Designing an antibody Fv against a HigA family antidote

An arginine in a loop of the target, set in a run of lysine, glutamate and two arginines, is the landmark of this site: both antibody chains reach it. The target is an addiction module HigA family antidote from Pseudomonadota, possibly one domain of it. All structures and binding effects here are computed, not measured, and may be mistaken.

Target sequence: MNPIDGLRPVHPGEILCEDFLVPLGLSVNALAHALRVPATRLHEVVKERRAVTPDTALRLARYFGADAQSWLIFRPAST

Starting binder: VH: EVQLVESGGGLVQPGGSLRLSCAASGFTLSNYRMNWVRQAPGKGLEWVSYINEEGEIIYYADSVKGRFTISRDNAKNSLYLQMNSLRAEDTAVYYCARDSDPELYSPGSLPFEYWGQGTLVTVSS VL: DIVMTQSPLSLPVTPGEPASISCRSSQSLVDIDGYNFLDWYLQKPGQSPQLLIYLASNRASGVPDRFSGSGSGTDFTLKISRVEAEDVGVYYCMQDTKRFTFGQGTRLEIK

The two are predicted to dock like this:
Amino acid sequence: MNPIDGLRPVHPGEILCEDFLVPLGLSVNALAHALRVPATRLHEVVKERRAVTPDTALRLARYFGADAQSWLIFRPAST
Amino acid sequence: EVQLVESGGGLVQPGGSLRLSCAASGFTLSNYRMNWVRQAPGKGLEWVSYINEEGEIIYYADSVKGRFTISRDNAKNSLYLQMNSLRAEDTAVYYCARDSDPELYSPGSLPFEYWGQGTLVTVSS
Amino acid sequence: DIVMTQSPLSLPVTPGEPASISCRSSQSLVDIDGYNFLDWYLQKPGQSPQLLIYLASNRASGVPDRFSGSGSGTDFTLKISRVEAEDVGVYYCMQDTKRFTFGQGTRLEIK
Repeated sequence: MNPIDGLRPVHPGEILCEDFLVPLGLSVNALAHALRVPATRLHEVVKERRAVTPDTALRLARYFGADAQSWLIFRPAST
Repeated sequence: EVQLVESGGGLVQPGGSLRLSCAASGFTLSNYRMNWVRQAPGKGLEWVSYINEEGEIIYYADSVKGRFTISRDNAKNSLYLQMNSLRAEDTAVYYCARDSDPELYSPGSLPFEYWGQGTLVTVSS
Repeated sequence: DIVMTQSPLSLPVTPGEPASISCRSSQSLVDIDGYNFLDWYLQKPGQSPQLLIYLASNRASGVPDRFSGSGSGTDFTLKISRVEAEDVGVYYCMQDTKRFTFGQGTRLEIK
């Protein structure tokens, strides 16, 4: 069994989509509206083409009750 | 008028290096994600590399990873592709392409709206 | 990686007749908002590619309405209701989910 800390770098957009949006049935458009951020920017985060800014990280943390720092960090991975 | 002009193509031997430039005009490069796309003679299109507005997120096709480096100089309104350890299979016309204007397209859609004319790179002994 | 497969690869058409090009992806291109991240490009002879269709079915600015896109998930179609001589070239689909992958191209020509 491979250690968890040997994973490839993971953009927070993958975590947002797979661990929050999909399980909750929450669309990117609906989340963008709730956070009062431009929908295009949040779609770009989910597509892993835009970094999460500190402002967006704070809004995500407030909305989901999670730590803002976790939205700013890419975790390392192994192949 | 939006324009993208590639330059720096030419003939190079295998193992050599070449630096491509893409000069942008009619828009502010720092507002857009940029890509390199190549096309071998008589073949289809192959995406090569992506760089976001600030250069903090960069992706490469597996075929070029470790050999090519995309970069941008927003002050010069220019995009670059440094190509090292060139191989015969890198022979292609190289295009720079700008993603869409986010104000004109639906959320989440950033197709390659503008393309340069391309610059030919030939890798041959 | 997502593999994009086009058919046919060569499409001779009589002027004025319809044409249809298929594009299939190895993975679903639809997102949680229902957007299908599939684009179509045309490369006319001697020219750079130009955008035709984005989000599977939306025509880009200046694209004639004889071009239409449809499909969802893994199967997509580009249709030309009446082929004109200016439509000659190679048509590419491209998936645009996270990375970018082109299909092999479909060469449309007048027979």

Binder residues carry HC (heavy chain) or LC (light chain), numbered sequentially along each chain; unprefixed residues belong to the target. The landmark is R49. At the start, HC CDR-H2 and LC CDR-L3 meet the stretch from K47 to A51, LC CDR-L1 sits on S27 to N29, and HC CDR-H3 lies along the helix bearing A39 and E44. Each trial is compared with the baseline, the best design so far, beginning with this one.

Q: Trial 1 changes HC P to E at position 107 and LC F to Y at position 100. Does binding rise?

A: No, it is predicted to fall, and the baseline stays. HC P107 in CDR-H3 rests against A39, whereas glutamate finds no lasting partner. LC Y100 adds a hydrogen bond to R49, but HC G108 loses its backbone bond to K47 and HC L110 leaves E44. The rigid proline may help hold this loop in place.

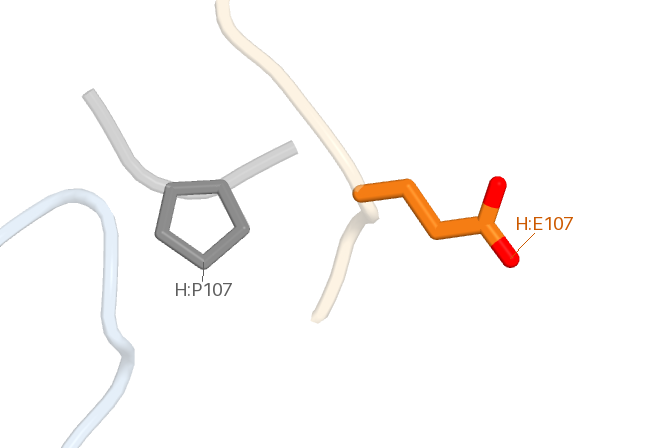
HC P to E at position 107, with the old binder overlaid on the new pose and no target residue near enough to draw; close-ups show old side chains gray, new ones orange and target residues blue. Here and below, any dashes link polar atoms that lie close in one sampled model; the text goes by what most predictions agree on, which may be fewer bonds.

Q: Trial 2 changes HC S to P at position 106 and LC I to N at position 32. Would I regret ordering it?

A: No, predicted binding improves, and both changes enter the baseline. LC I32 lies against L21 and S27. Asparagine keeps the S27 contact and trades L21 for a hydrogen bond to the backbone of L26, a natural job for a small amide beside a loop. HC position 106 has no steady contact either way, though proline may stiffen CDR-H3.

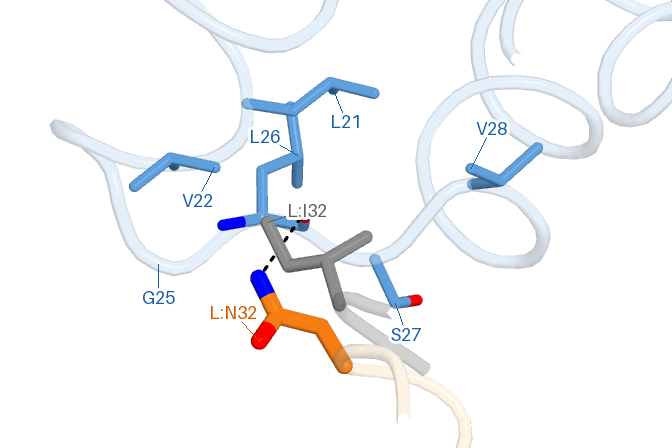
LC I to N at position 32, with target L21, L26 and S27.

Q: Trial 3 changes HC Y to I at position 50 and LC D to P at position 96. Does that affect binding?

A: It seems to: predicted binding weakens sharply, and the baseline stays. No reliable pose emerges. In the baseline, HC Y50 lies against R49 and bonds to its backbone, while LC D96 pairs with the charge of K47 and makes backbone bonds to K47 and R49. Isoleucine lacks the hydroxyl, and proline lacks both charge and a backbone NH, so either could undo this grip.

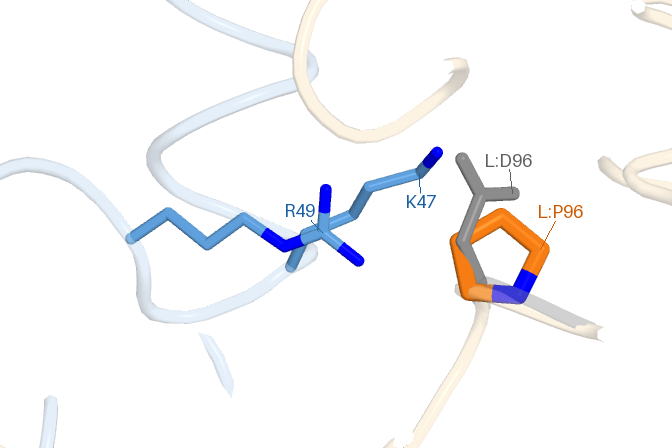
LC D to P at position 96, overlaid on the baseline pose, with target K47 and R49.

Q: Trial 4 changes HC Y to A at position 59, LC N to S at position 32 and LC F to W at position 37. Weaker or stronger?

A: Weaker, by prediction, so none is kept. Alanine gives up the contacts of HC Y59 with E48. LC S32 still touches S27 but drops the L26 bond, perhaps because it is too short. LC W37 lies against K47 just as phenylalanine does. The cost cannot be assigned to one change.

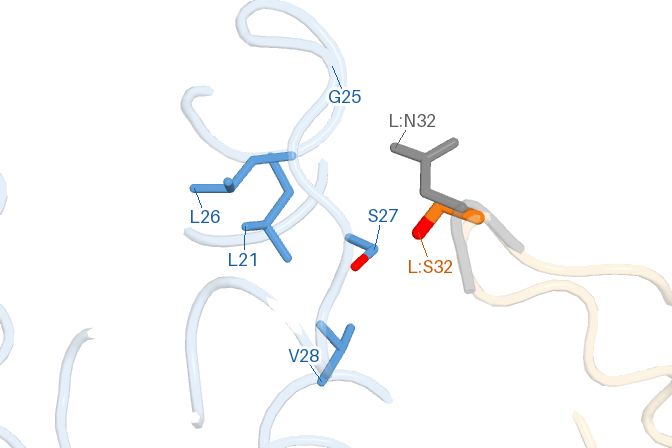
LC N to S at position 32, with target L26 and S27.

Q: Imagine the baseline with only HC R to N at position 33 and HC L to D at position 104, as in trial 5. How would affinity compare?

A: Predicted affinity is higher, and both changes are carried forward. HC R33 in CDR-H1 forms a salt bridge with E44 but sits near the like charge of R50. Asparagine hydrogen bonds to E44 without that repulsion, which plausibly helps. HC N52 also gains a bond to the R49 backbone. HC position 104 has no steady target contact before or after.

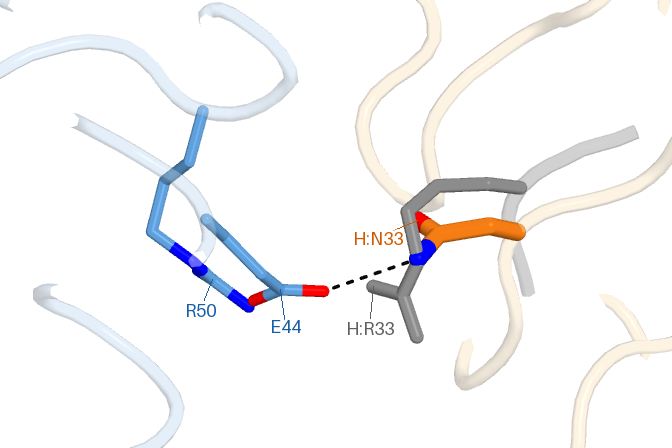
HC R to N at position 33, with target E44 and R50.

Q: Trial 6 changes HC I to N at position 57, HC L to W at position 110 and LC Y to F at position 35. Does binding rise?

A: No, it is predicted to fall steeply, and the baseline stands. HC N57 keeps the contacts with R49 and R50 and adds a bond to the A51 backbone. However, HC W110 loses leucine's light touch on T40 and E44, and LC F35, lacking a hydroxyl, loses the N29 bond along with the H43 contact. HC Y50 and HC N52 also release the R49 backbone. These losses apparently outweigh the new bond.

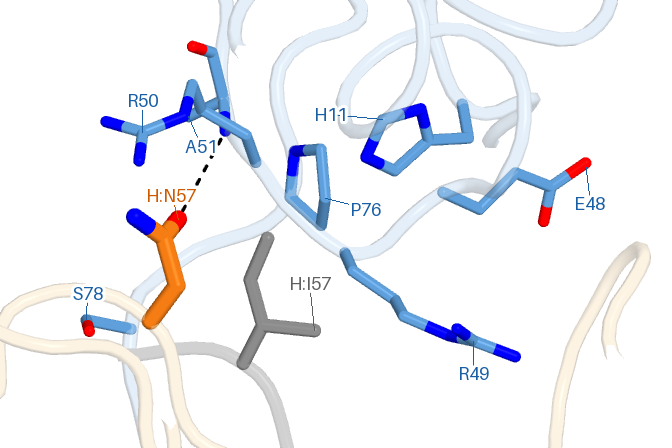
HC I to N at position 57, with target R49, R50 and A51.

Q: Trial 7 changes HC M to L at position 34, HC E to A at position 53 and HC P to Y at position 107. Would I regret ordering it?

A: Probably; predicted binding gets worse, so the baseline stays. Alanine removes the salt bridge from HC E53 to R50. HC Y107 gives up proline's seat on A39 and only grazes N29, T40 and H43. Either loss could account for the result. HC position 34 has no steady contact in either form.

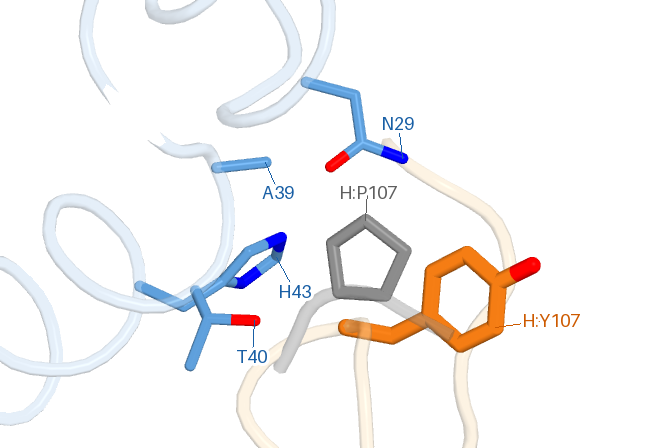
HC P to Y at position 107, with target N29, A39, T40 and H43.

Q: Trial 8 changes HC N to D at position 52 and LC D to S at position 31. Does that affect binding?

A: It seems to: predicted binding is much weaker, and neither is kept. The variant has no dependable pose to inspect. An acid near R49 and R50 sounds attractive, but HC N52 bonds to the R49 backbone, and aspartate cannot replace an amide as a hydrogen bond donor. LC D31 only brushes H43, so contacts say little about its role.

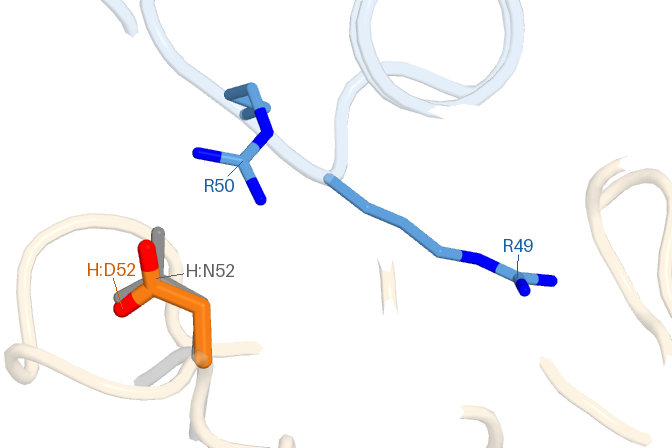
HC N to D at position 52, overlaid on the baseline pose, with target R49 and R50.

Q: Trial 9 changes HC Y to D at position 50 and HC P to T at position 107. Weaker or stronger?

A: Much weaker in the prediction, leaving the baseline as it is. HC D50 hardly reaches R49, where tyrosine provides both packing and a backbone bond. HC T107 leaves A39 and skims T40 and H43. The bonds from HC N33 to E44 and HC N52 to R49 also go. Opposite charge seems a poor substitute for a ring that fits against the arginine.

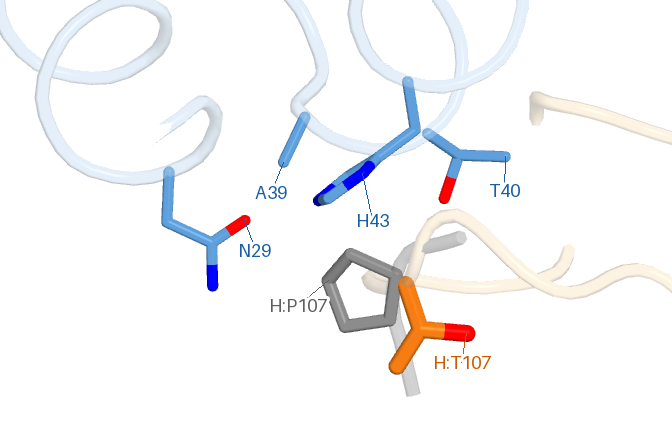
HC P to T at position 107, with target A39, T40 and H43.

Q: Imagine the baseline with only HC P to T at position 107, HC G to M at position 108 and LC D to I at position 33, as in trial 10. How would affinity compare?

A: Predicted affinity is far lower, and all three are dropped. No trustworthy pose results. In the baseline, LC D33 hydrogen bonds to the side chains of S27 and N29 and the backbone of V28 and N29. This resembles an aspartate capping the start of a helix, which isoleucine cannot do. The CDR-H3 changes may also disturb the HC P107 contact with A39 and the HC G108 bond to K47.

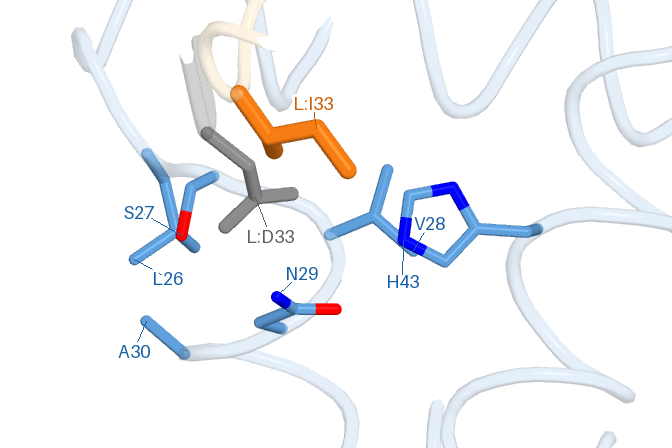
LC D to I at position 33, overlaid on the baseline pose, with target S27, V28 and N29.

Q: Trial 11 changes HC Y to P at position 59, HC D to M at position 99 and HC F to M at position 112. Does binding rise?

A: Yes, it is predicted to rise, and all three join the baseline. HC M99 removes a negative charge near E44 and lightly touches R49. HC P59 abandons tyrosine's contacts with E48, yet nearby HC E56 gains a bond to the A51 backbone and HC I58 settles against R49. HC position 112 has no steady contact in either form. Less repulsion and a reseated CDR-H2 may outweigh the lost bonds, which include HC N33 to E44 and HC Y50 to the R49 backbone.

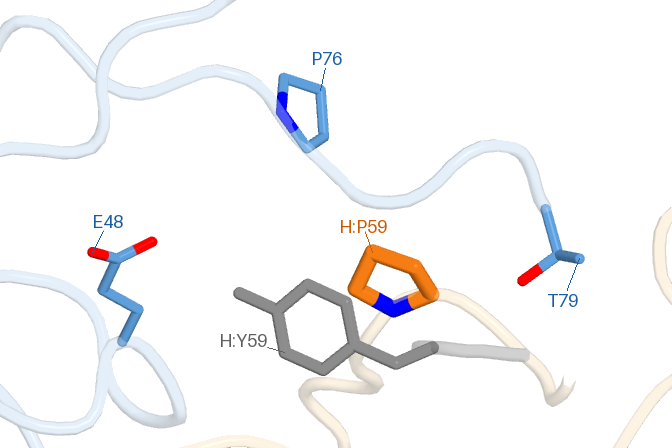
HC Y to P at position 59, with target E48, P76 and T79.

Q: Trial 12 changes HC E to K at position 54, HC G to S at position 108 and LC N to Y at position 32. Would I regret ordering it?

A: Probably; predicted binding declines, and the baseline holds. HC E54 only skirts R41 and R50, but lysine puts a like charge near R50. LC Y32 spreads over V22, G25 and S27 while losing the L26 bond. HC S108 keeps the K47 bond and adds contact with H43, so the other two changes look the likelier causes.

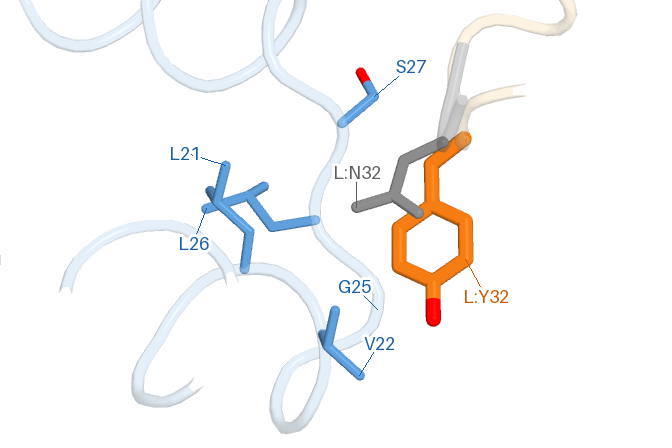
LC N to Y at position 32, with target V22, G25, L26 and S27.

Q: Trial 13 changes HC G to A at position 108 and HC L to I at position 110. Does that affect binding?

A: It doesn't appear to: predicted binding is about level, and the baseline stays. HC A108 preserves the backbone bond to K47 and adds contact with H43. HC I110 only grazes E44, where leucine rests on both T40 and E44. The gains and losses may cancel.

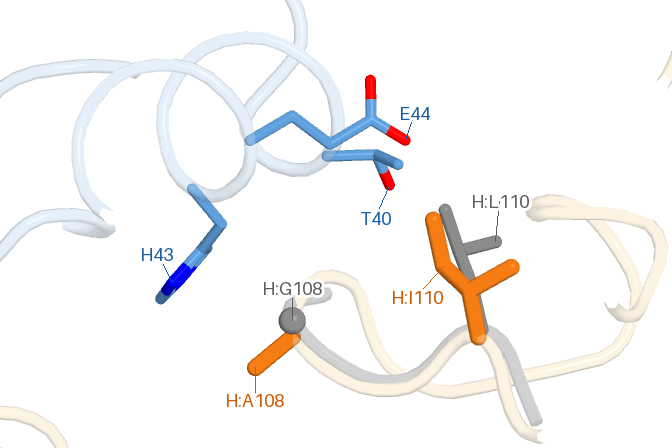
HC G to A at position 108 and HC L to I at position 110, with target T40, H43 and E44.

Q: Trial 14 changes HC E to A at position 53, HC I to A at position 57 and LC F to D at position 37. Weaker or stronger?

A: Far weaker, as modelled, so none is kept. The alanines remove the HC E53 salt bridge to R50 and the HC I57 contact with T79. HC E54 takes over at R50 but comes near the like charge of E44. LC D37 swaps ring packing on K47 for a salt bridge. The new charge pairs apparently cannot repay what is lost.

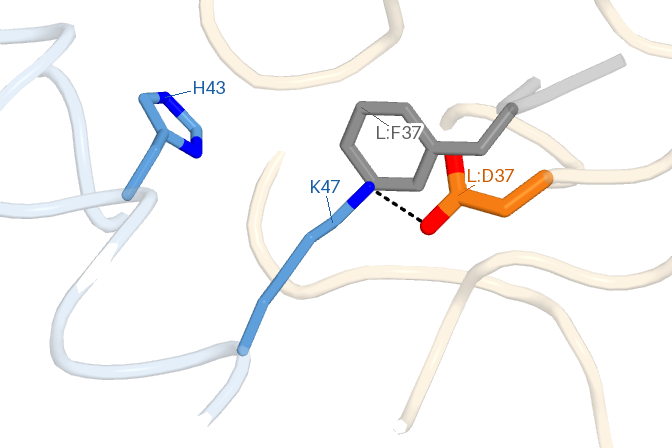
LC F to D at position 37, with target H43 and K47.

Q: Imagine the baseline with only HC I to L at position 58, LC D to G at position 33 and LC K to V at position 98, as in trial 15. How would affinity compare?

A: Predicted affinity is much lower, and the baseline stays. HC L58 still lies against R49. LC G33 has no side chain to maintain the hydrogen bonds with S27 to N29. LC V98 loses lysine's salt bridge to E48 and its backbone bond to R49. Removing two polar anchors is the likely explanation.

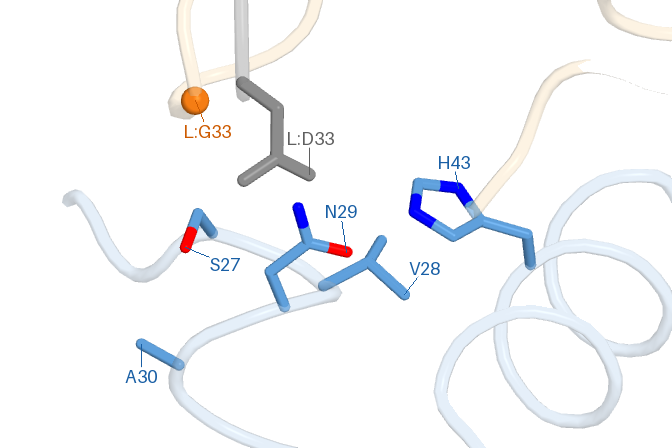
LC D to G at position 33, with target S27, V28 and N29.

The best design overall comes from trial 11 and also carries the changes from trials 2 and 5. It is predicted to bind far better than the start, with moderate confidence in its interface.

Final binder: VH: EVQLVESGGGLVQPGGSLRLSCAASGFTLSNYNMNWVRQAPGKGLEWVSYINEEGEIIPYADSVKGRFTISRDNAKNSLYLQMNSLRAEDTAVYYCARMSDPEDYPPGSLPMEYWGQGTLVTVSS VL: DIVMTQSPLSLPVTPGEPASISCRSSQSLVDNDGYNFLDWYLQKPGQSPQLLIYLASNRASGVPDRFSGSGSGTDFTLKISRVEAEDVGVYYCMQDTKRFTFGQGTRLEIK

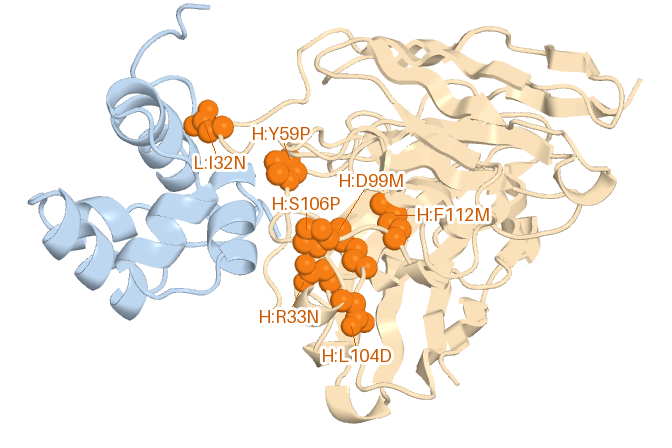
The whole final complex, with the target pale blue, the binder pale orange and side chains that differ from the start as orange spheres.

Every trial combines changes, so the lessons for single positions are inferences. Around K47 to R50, the predictions favor pairing charges while also packing against the long side chains. Acids at LC 96 and HC 53 meet the basic residues, and lysine at LC 98 meets E48. Aromatic rings at HC 50, LC 100 and LC 37 lie against R49 and K47, and an amide at HC 52 bonds to the R49 backbone.

At L26 to N29, they favor precise hydrogen bonding from LC N32, LC D33 and LC Y35. Along the helix from A39 to E44, they favor proline at HC 107, a small residue at HC 108 and leucine or possibly isoleucine at HC 110.

They disfavor positive charge near R50, as at HC 33 or HC 54, and negative charge near E44, as at HC 99. Also avoid stripping the polar anchors or trading a well-seated ring for an acid merely because the target residue is basic.